# Minibinder substitutions against a DUF4367 domain-containing protein

The target was a DUF4367 domain-containing protein from Bacillaceae.

Target sequence: MKKIILAISILLLTACTNGNSALDKLKEDYPKTIKKEVEMLPENIQNEIAVPKRLPINVKNVSLDVQKNIGNDTINLTSINYRDGKGVIVEVTTYHQKNIEFSGEGQQLTTKLKDGTKVIIVRDDKDGSKIIRWKKDGLYHEIMLVKLTDIDQNYTIIDLVEIANSIYE

Starting binder sequence: VIIINSKEQQLKRVYFKLKKALDSAKESGASPEVIKLLESFIDILENKGYKEIDDELYKIMLFVALIYT

In silico complex, binder last:
């Protein structure tokens, strides 16, 4: 009995996957901007970072922002910025704070991820920025798309939801 | 539970981005015009507070901050 329980526990521990394979690939593709910055982060923060597998832009540059709490080294959020070099930017944010809620969500339009997760449409400007937010696995995430007004390509909330869906593929 | 106001959070994030962008611009030797623009945006946010920033100014500040990071 004790030996069987120990063997099951060992198998469960070895079956637990660590790491963030999408982030590992991003680090390989962008060693000067992503790998350098990510490796300075605590491992638990790295494992929480949402990384999309598809974007509706031709990505030329990627960078990482880290926002720390004032007065200590606690990391509040991380943001990955994807740039096409032509005036379109997609920012994917992970909130690393666990006990947060956003005010005013009950008055905002909603949609869903492919898996049924509720998505808040935070901002849907016709000539500028669009923002979605969702909570999954205890973490809030946001996607923001910003473009110059003189760019003819139009993007929609559907495009942002597809970016979000690609995180979980 | 910490309650976050979305508009205030968006402006706080722009403020931190502008501060990072200014540091990067100074370190890389950006033109005096770029540095002055970044400093003026930071000054506006520090002096006006987050509630007085309209959407048009927010968009400009955000885009400028993201270009220089």
């Amino acid at each position: 009995m004790k030996k069987i329980i120990l063997a099951i526990s060992i198998l469960l521990l070895t079956a637990c996957t660590n790491g963030n394979s999408a982030l590992d690939k991003l680090k390989e593709d962008y060693p000067k901007t992503i790998k350098k910055e990510v490796e300075m982060l605590p491992e638990n923060i790295q494992n929480e970072i949402a990384v999309p597998k598809r974007l509706p832009i031709n990505v030329k540059n990627v960078s990482l922002d880290v926002q720390k709490n004032i007065g200590n080294d606690t990391i509040n959020l991380t943001s990955i910025n994807y740039r096409d070099g032509k005036g379109v930017i997609v920012e994917v944010t992970t909130y690393h704070q666990k006990n947060i809620e956003f005010s005013g969500e009950g008055q905002q339009l909603t949609t869903k991820l492919k898996d049924g997760t509720k998505v808040i449409i935070v901002r849907d400007d016709k000539d500028g920025s669009k923002i979605i937010r969702w909570k999954k696995d205890g973490l809030y995430h946001e996607i923001m798309l910003v473009k110059l007004t003189d760019i003819d390509q139009n993007y929609t909330i559907i495009d942002l939801v597809e970016i979000a869906n690609s995180i979980y593929e | 539970v910490i309650i976050i106001n979305s508009k205030e959070q968006q402006l706080k994030r722009v403020y931190f981005k502008l501060k990072k962008a200014l540091d990067s611009a100074k370190e890389s030797g950006a033109s005096p015009e770029v540095i002055k623009l970044l400093e003026s945006f930071i000054d506006i946010l520090e002096n006006k507070g987050y509630k007085e920033i309209d959407d048009e100014l927010y968009k400009i500040m955000l885009f400028v901050a993201l270009i220089y990071t």

All structures and binding outcomes described here were computed rather than measured.

Design 1. With serine 6 changed to tyrosine and leucine 66 to glutamine, the binder was predicted to be equivalent to the starting sequence, the initial reference. In the first helix, Tyr6 traded a hydrogen bond to target Arg133 for packing against Val122, Ile131 and Glu142. In the third helix, Gln66 still lay against target Ile89 but lost a backbone hydrogen bond to Arg83. Neither substitution was kept.

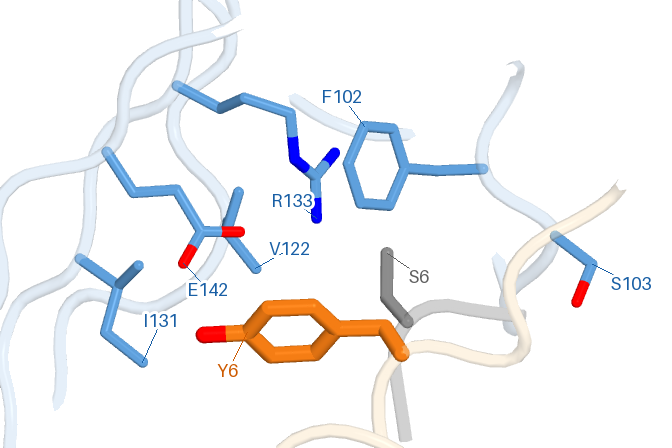
Serine 6 to tyrosine near target Val122, Ile131, Arg133 and Glu142, with the old side chain gray, the new one orange and target residues blue. Dashes in these pictures mark polar contacts in a single prediction; the text follows the consensus of the predictions, so the two can differ.

Design 2. Isoleucine 2 became tyrosine and lysine 59 became glycine; predicted affinity matched the reference. Tyr2, in the binder's strand, preserved the backbone hydrogen bonds to target Asn99 and Glu101 and added packing on Ile100. Lys59, in the third helix, had only grazed target Asp127, so removing its side chain probably cost little.

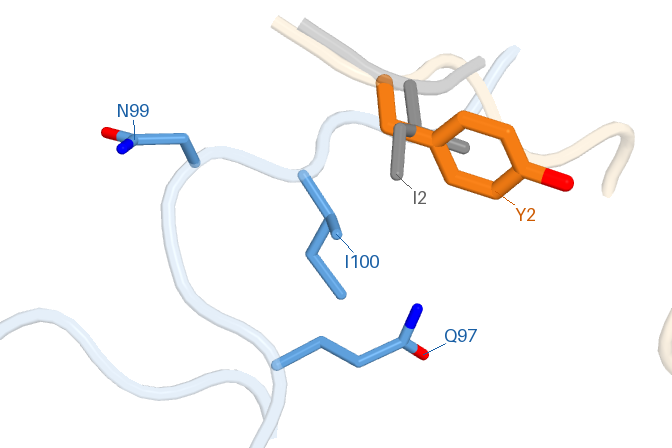
Isoleucine 2 to tyrosine, beside target Gln97, Asn99 and Ile100.

Design 3. Lysine 59 to tyrosine was likely neutral for binding. Tyr59 rested on target Gly128 and hydrogen-bonded to the backbone of Lys147. These added contacts brought no advantage, and the reference stayed unchanged.

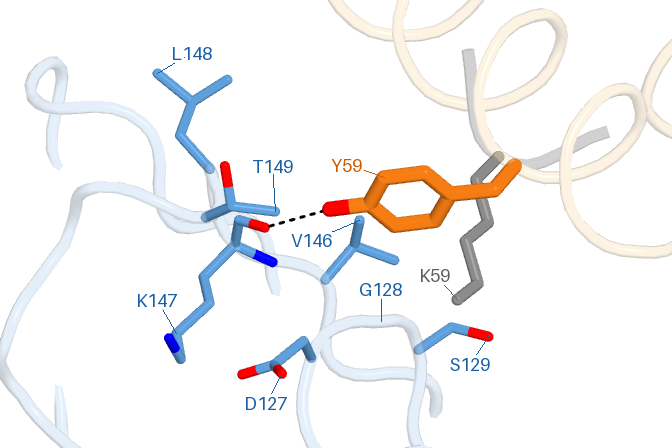
Lysine 59 to tyrosine, with target Asp127, Gly128 and Lys147.

Design 4. Lysine 17 to glutamate yielded a looser binder in the prediction. From the first helix, Lys17 had formed salt bridges with target Asp65 and Glu91. Glu17 put a negative charge beside both, and the likely repulsion apparently outweighed its new salt bridge to target Arg83.

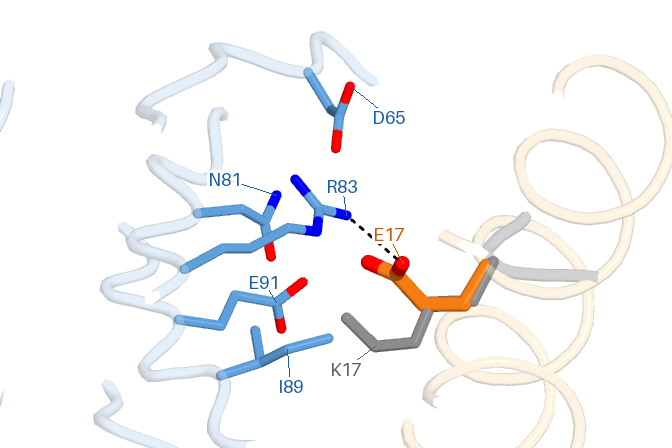
Lysine 17 to glutamate near target Asp65, Arg83 and Glu91, with the old binder laid onto the new pose.

Design 5. The variant with isoleucine 2 to lysine and arginine 13 to lysine behaved as a greatly improved binder in the model. Lys2 made the same backbone bonds as before. Lys13, in the first helix, retained the salt bridges to target Glu91 and Glu142, the hydrogen bond to Thr93 and the packing on Leu77, while losing a bond to Ser79. Binder Gln10 switched its hydrogen bond from target Arg123 to Glu142. The smaller charged group may have suited this acidic site better, but neither substitution was tested alone. Both were carried forward as the new reference.

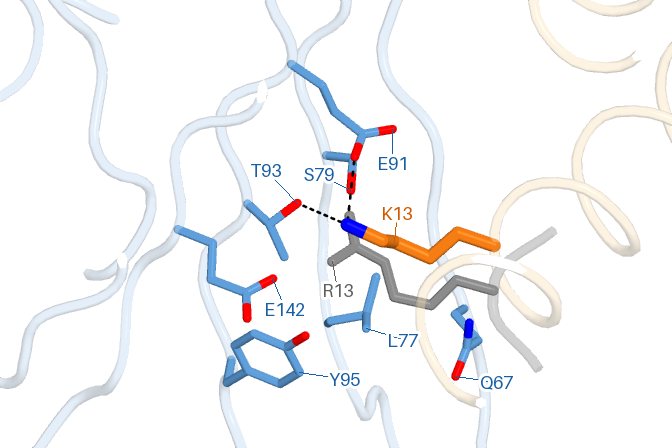
Arginine 13 to lysine, among target Leu77, Ser79, Glu91, Thr93 and Glu142.

Design 6. Asparagine 5 became arginine; predicted affinity was about the same as the reference. Both side chains, at the end of the binder's strand, only brushed target Ser103, and the added charge found no partner.

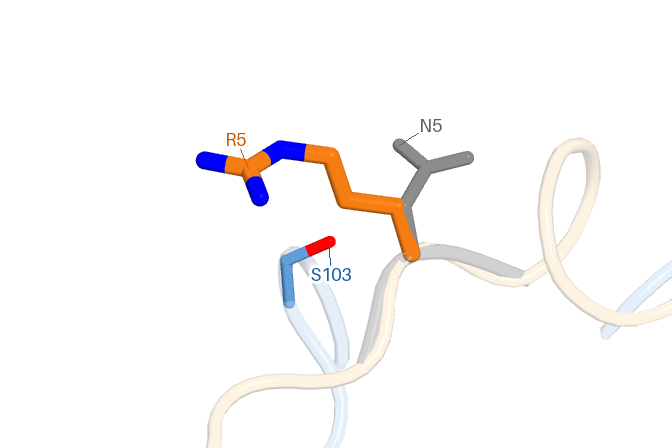
Asparagine 5 to arginine, next to target Ser103.

Design 7. Phenylalanine 16 to glutamine together with lysine 17 to arginine was likely detrimental to binding. Gln16, in the first helix, packed on target Gln67 as the ring had. Arg17 kept the salt bridge to target Asp65 and reached Ser63, but gave up the lysine's links to Glu91 and Asn81. Losing Glu91 was a plausible cause, although the change at position 16 may have contributed.

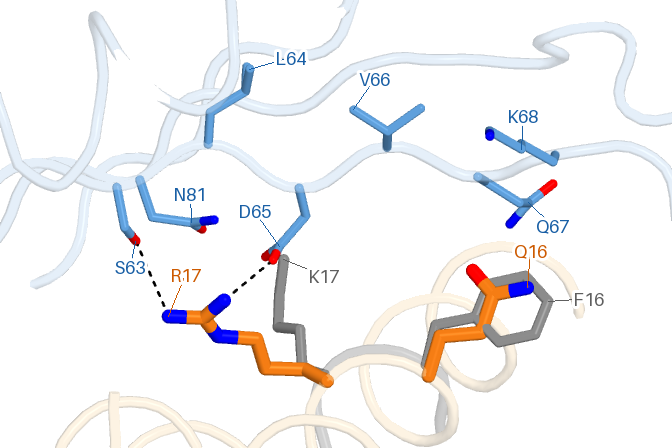
Phenylalanine 16 to glutamine and lysine 17 to arginine, near target Ser63, Asp65, Gln67 and Asn81.

Design 8. Isoleucine 4 to valine with lysine 17 to proline yielded a much looser predicted binder. The shorter Val4 maintained the strand pairing and its contact with target Phe102, but no longer reached Tyr95 or Ile100. Pro17 lost the salt bridges to target Asp65 and Glu91, and proline also tends to disrupt a helix. Either substitution could have been costly.

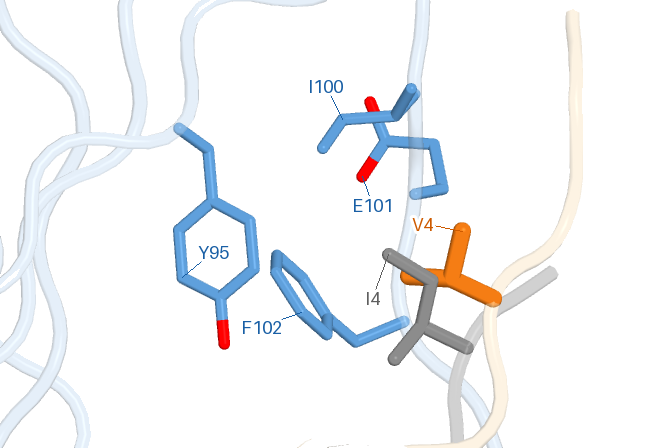
Isoleucine 4 to valine, with target Tyr95, Ile100, Glu101 and Phe102.

Design 9. With glutamine 10 changed to leucine and lysine 13 to tyrosine, the variant behaved as a compromised binder in the model, and its pose shifted. Leu10 could not replace the glutamine's hydrogen bond to target Glu142. Tyr13 hydrogen-bonded to target Glu91 and packed on Met144, but both salt bridges disappeared. Together, the substitutions probably left the two glutamates poorly compensated.

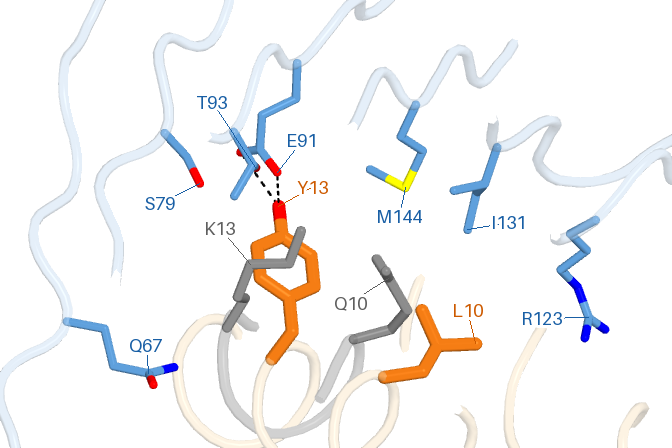
Glutamine 10 to leucine and lysine 13 to tyrosine, near target Glu91, Arg123, Ile131 and Met144.

Design 10. Lysine 59 became glutamine; predicted affinity increased relative to the reference. In that reference, Lys59 had hydrogen-bonded to target Thr149 and the backbones of Asp127 and Lys147. Gln59 instead lay on target Gly128 and bonded to Asp125 and to both the side chain and backbone of Ser129. An amide can donate and accept hydrogen bonds, which probably suited this polar loop. Binder Ser6 also gained a backbone bond to target Ser103. This design became the reference.

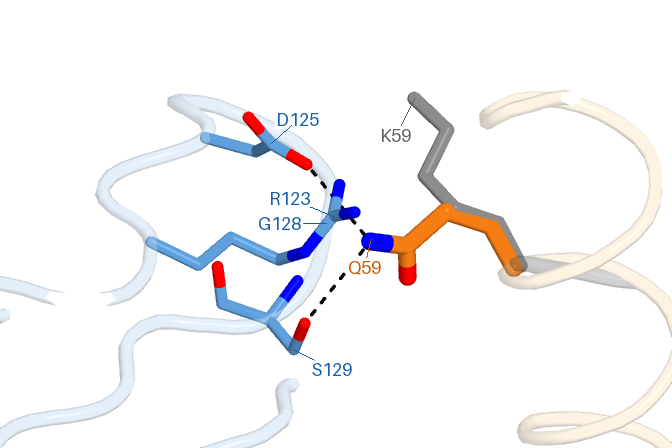
Lysine 59 to glutamine near target Asp125, Gly128 and Ser129, with the old binder laid onto the new pose.

Design 11. Phenylalanine 16 to histidine was likely neutral for binding. His16 kept a ring against target Gln67 and added a hydrogen bond to Asp65, which may have been worth little in competition with water. It was not kept.

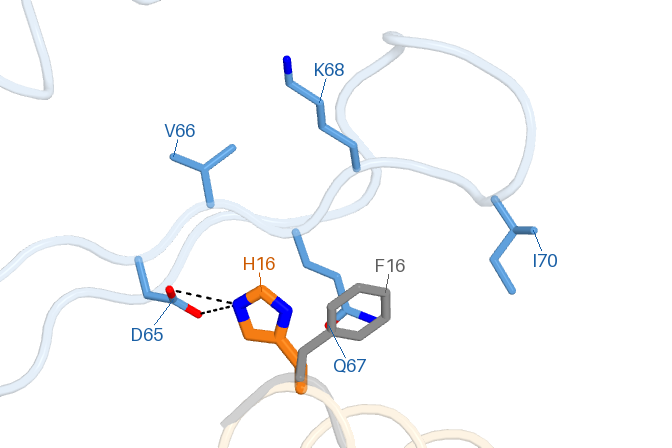
Phenylalanine 16 to histidine, beside target Asp65 and Gln67.

Design 12. Serine 6 to threonine with phenylalanine 16 to histidine yielded a binder predicted to equal the reference. Thr6 preserved the hydroxyl and the bonds to target Arg133 and Ser103, adding another to the Ser103 backbone. His16 again contacted target Asp65 and Gln67. Both positions seemed to accept a replacement of similar shape.

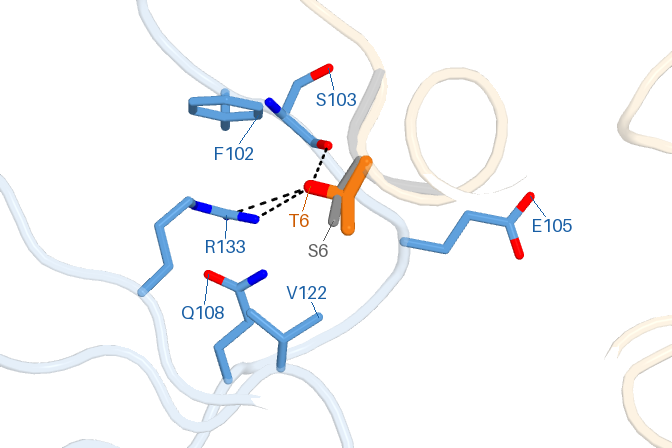
Serine 6 to threonine, with target Phe102, Ser103 and Arg133.

Design 13. The glutamine 59 to leucine variant behaved as a compromised binder in the model. Leu59 still touched target Gly128, but its nonpolar side chain lost the hydrogen bonds to Asp125 and Ser129. This supported the inference that glutamine helped through its amide rather than its bulk.

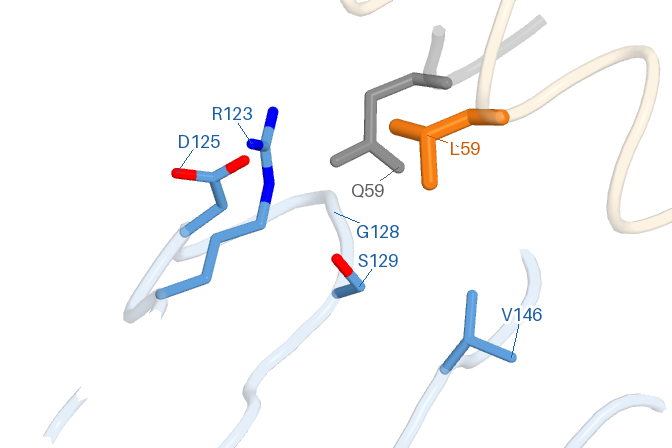
Glutamine 59 to leucine, near target Asp125, Gly128 and Ser129.

Design 14. Valine 1 became serine and isoleucine 3 became histidine; predicted affinity matched the reference. The terminal residue moved its contact from target Glu101 to Asn99, while His3 in the strand, like Ile3, scarcely touched the target. Neither position appeared to need a hydrophobic side chain.

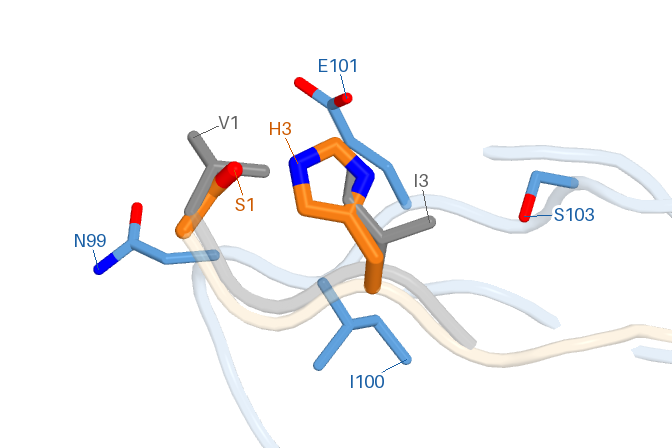
Valine 1 to serine and isoleucine 3 to histidine, along target Asn99, Glu101 and Ser103.

Design 15. Isoleucine 3 to valine with serine 6 to methionine was likely detrimental to binding. Val3 remained peripheral. Met6 replaced the hydrogen bond to target Arg133 with packing on Phe102, Glu105 and Arg133. Elsewhere, binder Gln59 lost contact with target Gly128 and the Ser129 backbone, and binder Asp55 came close to the like-charged target Asp125. These indirect changes may have mattered, since design 1 had lost the Arg133 bond without penalty.

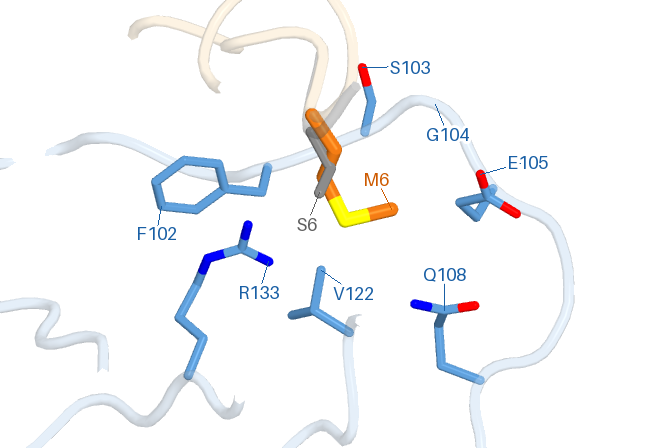
Serine 6 to methionine, among target Phe102, Ser103, Glu105 and Arg133.

Design 16. Tyrosine 58 to glutamine yielded a binder predicted to be equivalent to the reference. The third-helix tyrosine had packed on target Arg123, which Gln58 only skimmed. Binder Gln59 also lost its contacts with target Asp125 and Gly128 but held on to Ser129, suggesting that Ser129 was its more important partner.

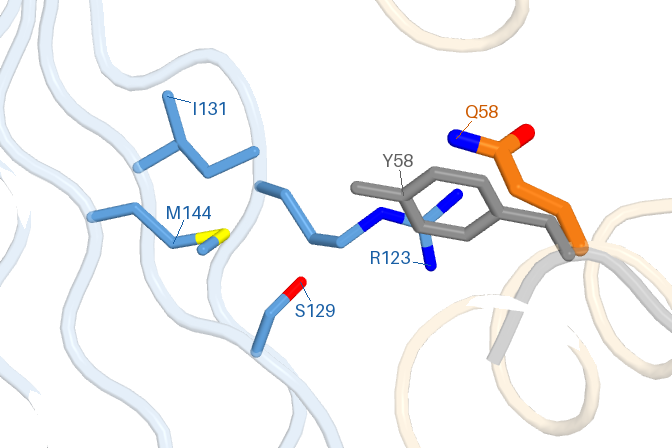
Tyrosine 58 to glutamine, with target Arg123, Ser129 and Ile131.

Design 17. The isoleucine 3 to phenylalanine variant behaved like the reference in the model. The larger ring packed on target Glu101, which Ile3 had hardly reached, but a charged neighbor probably offered it little hydrophobic benefit.

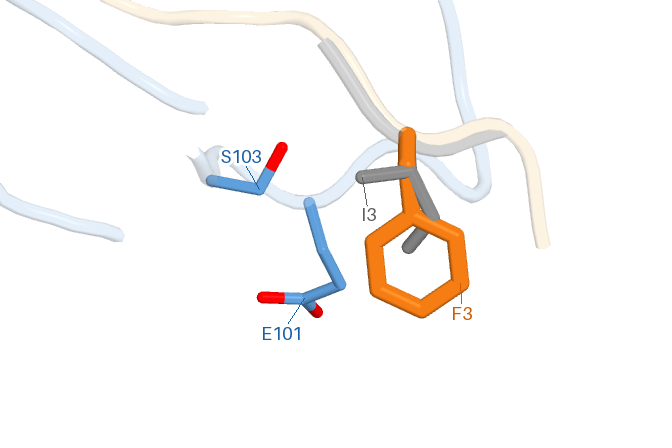
Isoleucine 3 to phenylalanine, beside target Glu101 and Ser103.

Design 18. Leucine 62 became tyrosine and leucine 66 became isoleucine; predicted affinity decreased sharply. In the third helix, Leu62 had packed on target Met144. Tyr62 kept that contact, added Ile89 and Val146, and hydrogen-bonded to Asn81 and Glu91. Ile66 stayed on target Ile89 but left Val146 and Leu148 for Asn81 and Arg83. The added contacts did not explain the decline. The bulky tyrosine may have crowded Glu91, or the branched isoleucine may have fitted poorly.

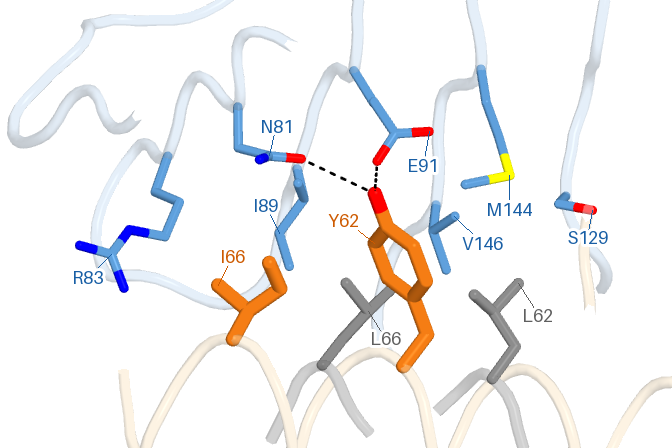
Leucine 62 to tyrosine and leucine 66 to isoleucine, near target Asn81, Ile89, Glu91, Met144 and Val146.

The best binder overall was design 10, which combined isoleucine 2 to lysine, arginine 13 to lysine and lysine 59 to glutamine. It was predicted to bind far better than the starting sequence, with a confidently modelled interface.

Final binder sequence: VKIINSKEQQLKKVYFKLKKALDSAKESGASPEVIKLLESFIDILENKGYKEIDDELYQIMLFVALIYT

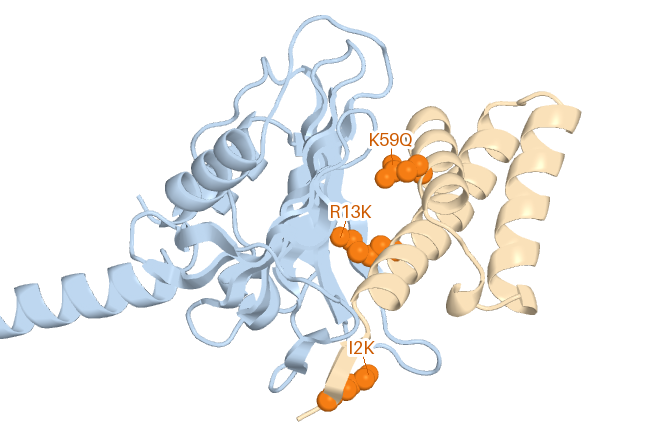
The final complex, with the target pale blue, the binder pale orange and side chains that differ from the start shown as orange spheres.

The predictions favored a binder that met the target's acidic residues with lysines: Lys13 at target Glu91 and Glu142, supported by binder Gln10, and Lys17 at target Glu91, with binder Lys20 at Asp65. They favored glutamine at position 59 for hydrogen bonding to the target loop around Ser129. The binder's strand paired with target Asn99, Glu101 and Ser103 through its backbone, while binder Ile4 covered target Ile100 and Phe102. Nonpolar binder residues Leu62, Phe63 and Leu66 covered target Ile89, Met144, Val146 and Leu148.

Binder positions 1, 3, 5 and 58 tolerated the changes tried, and position 16 accepted histidine. The predictions disfavored a negative charge at 17 and leucine in place of Gln59. Paired substitutions also argued, less specifically, against arginine or proline at 17, shortening Ile4, methionine at 6, removing the amide at 10 and the charge at 13, and reshaping the leucines at 62 and 66.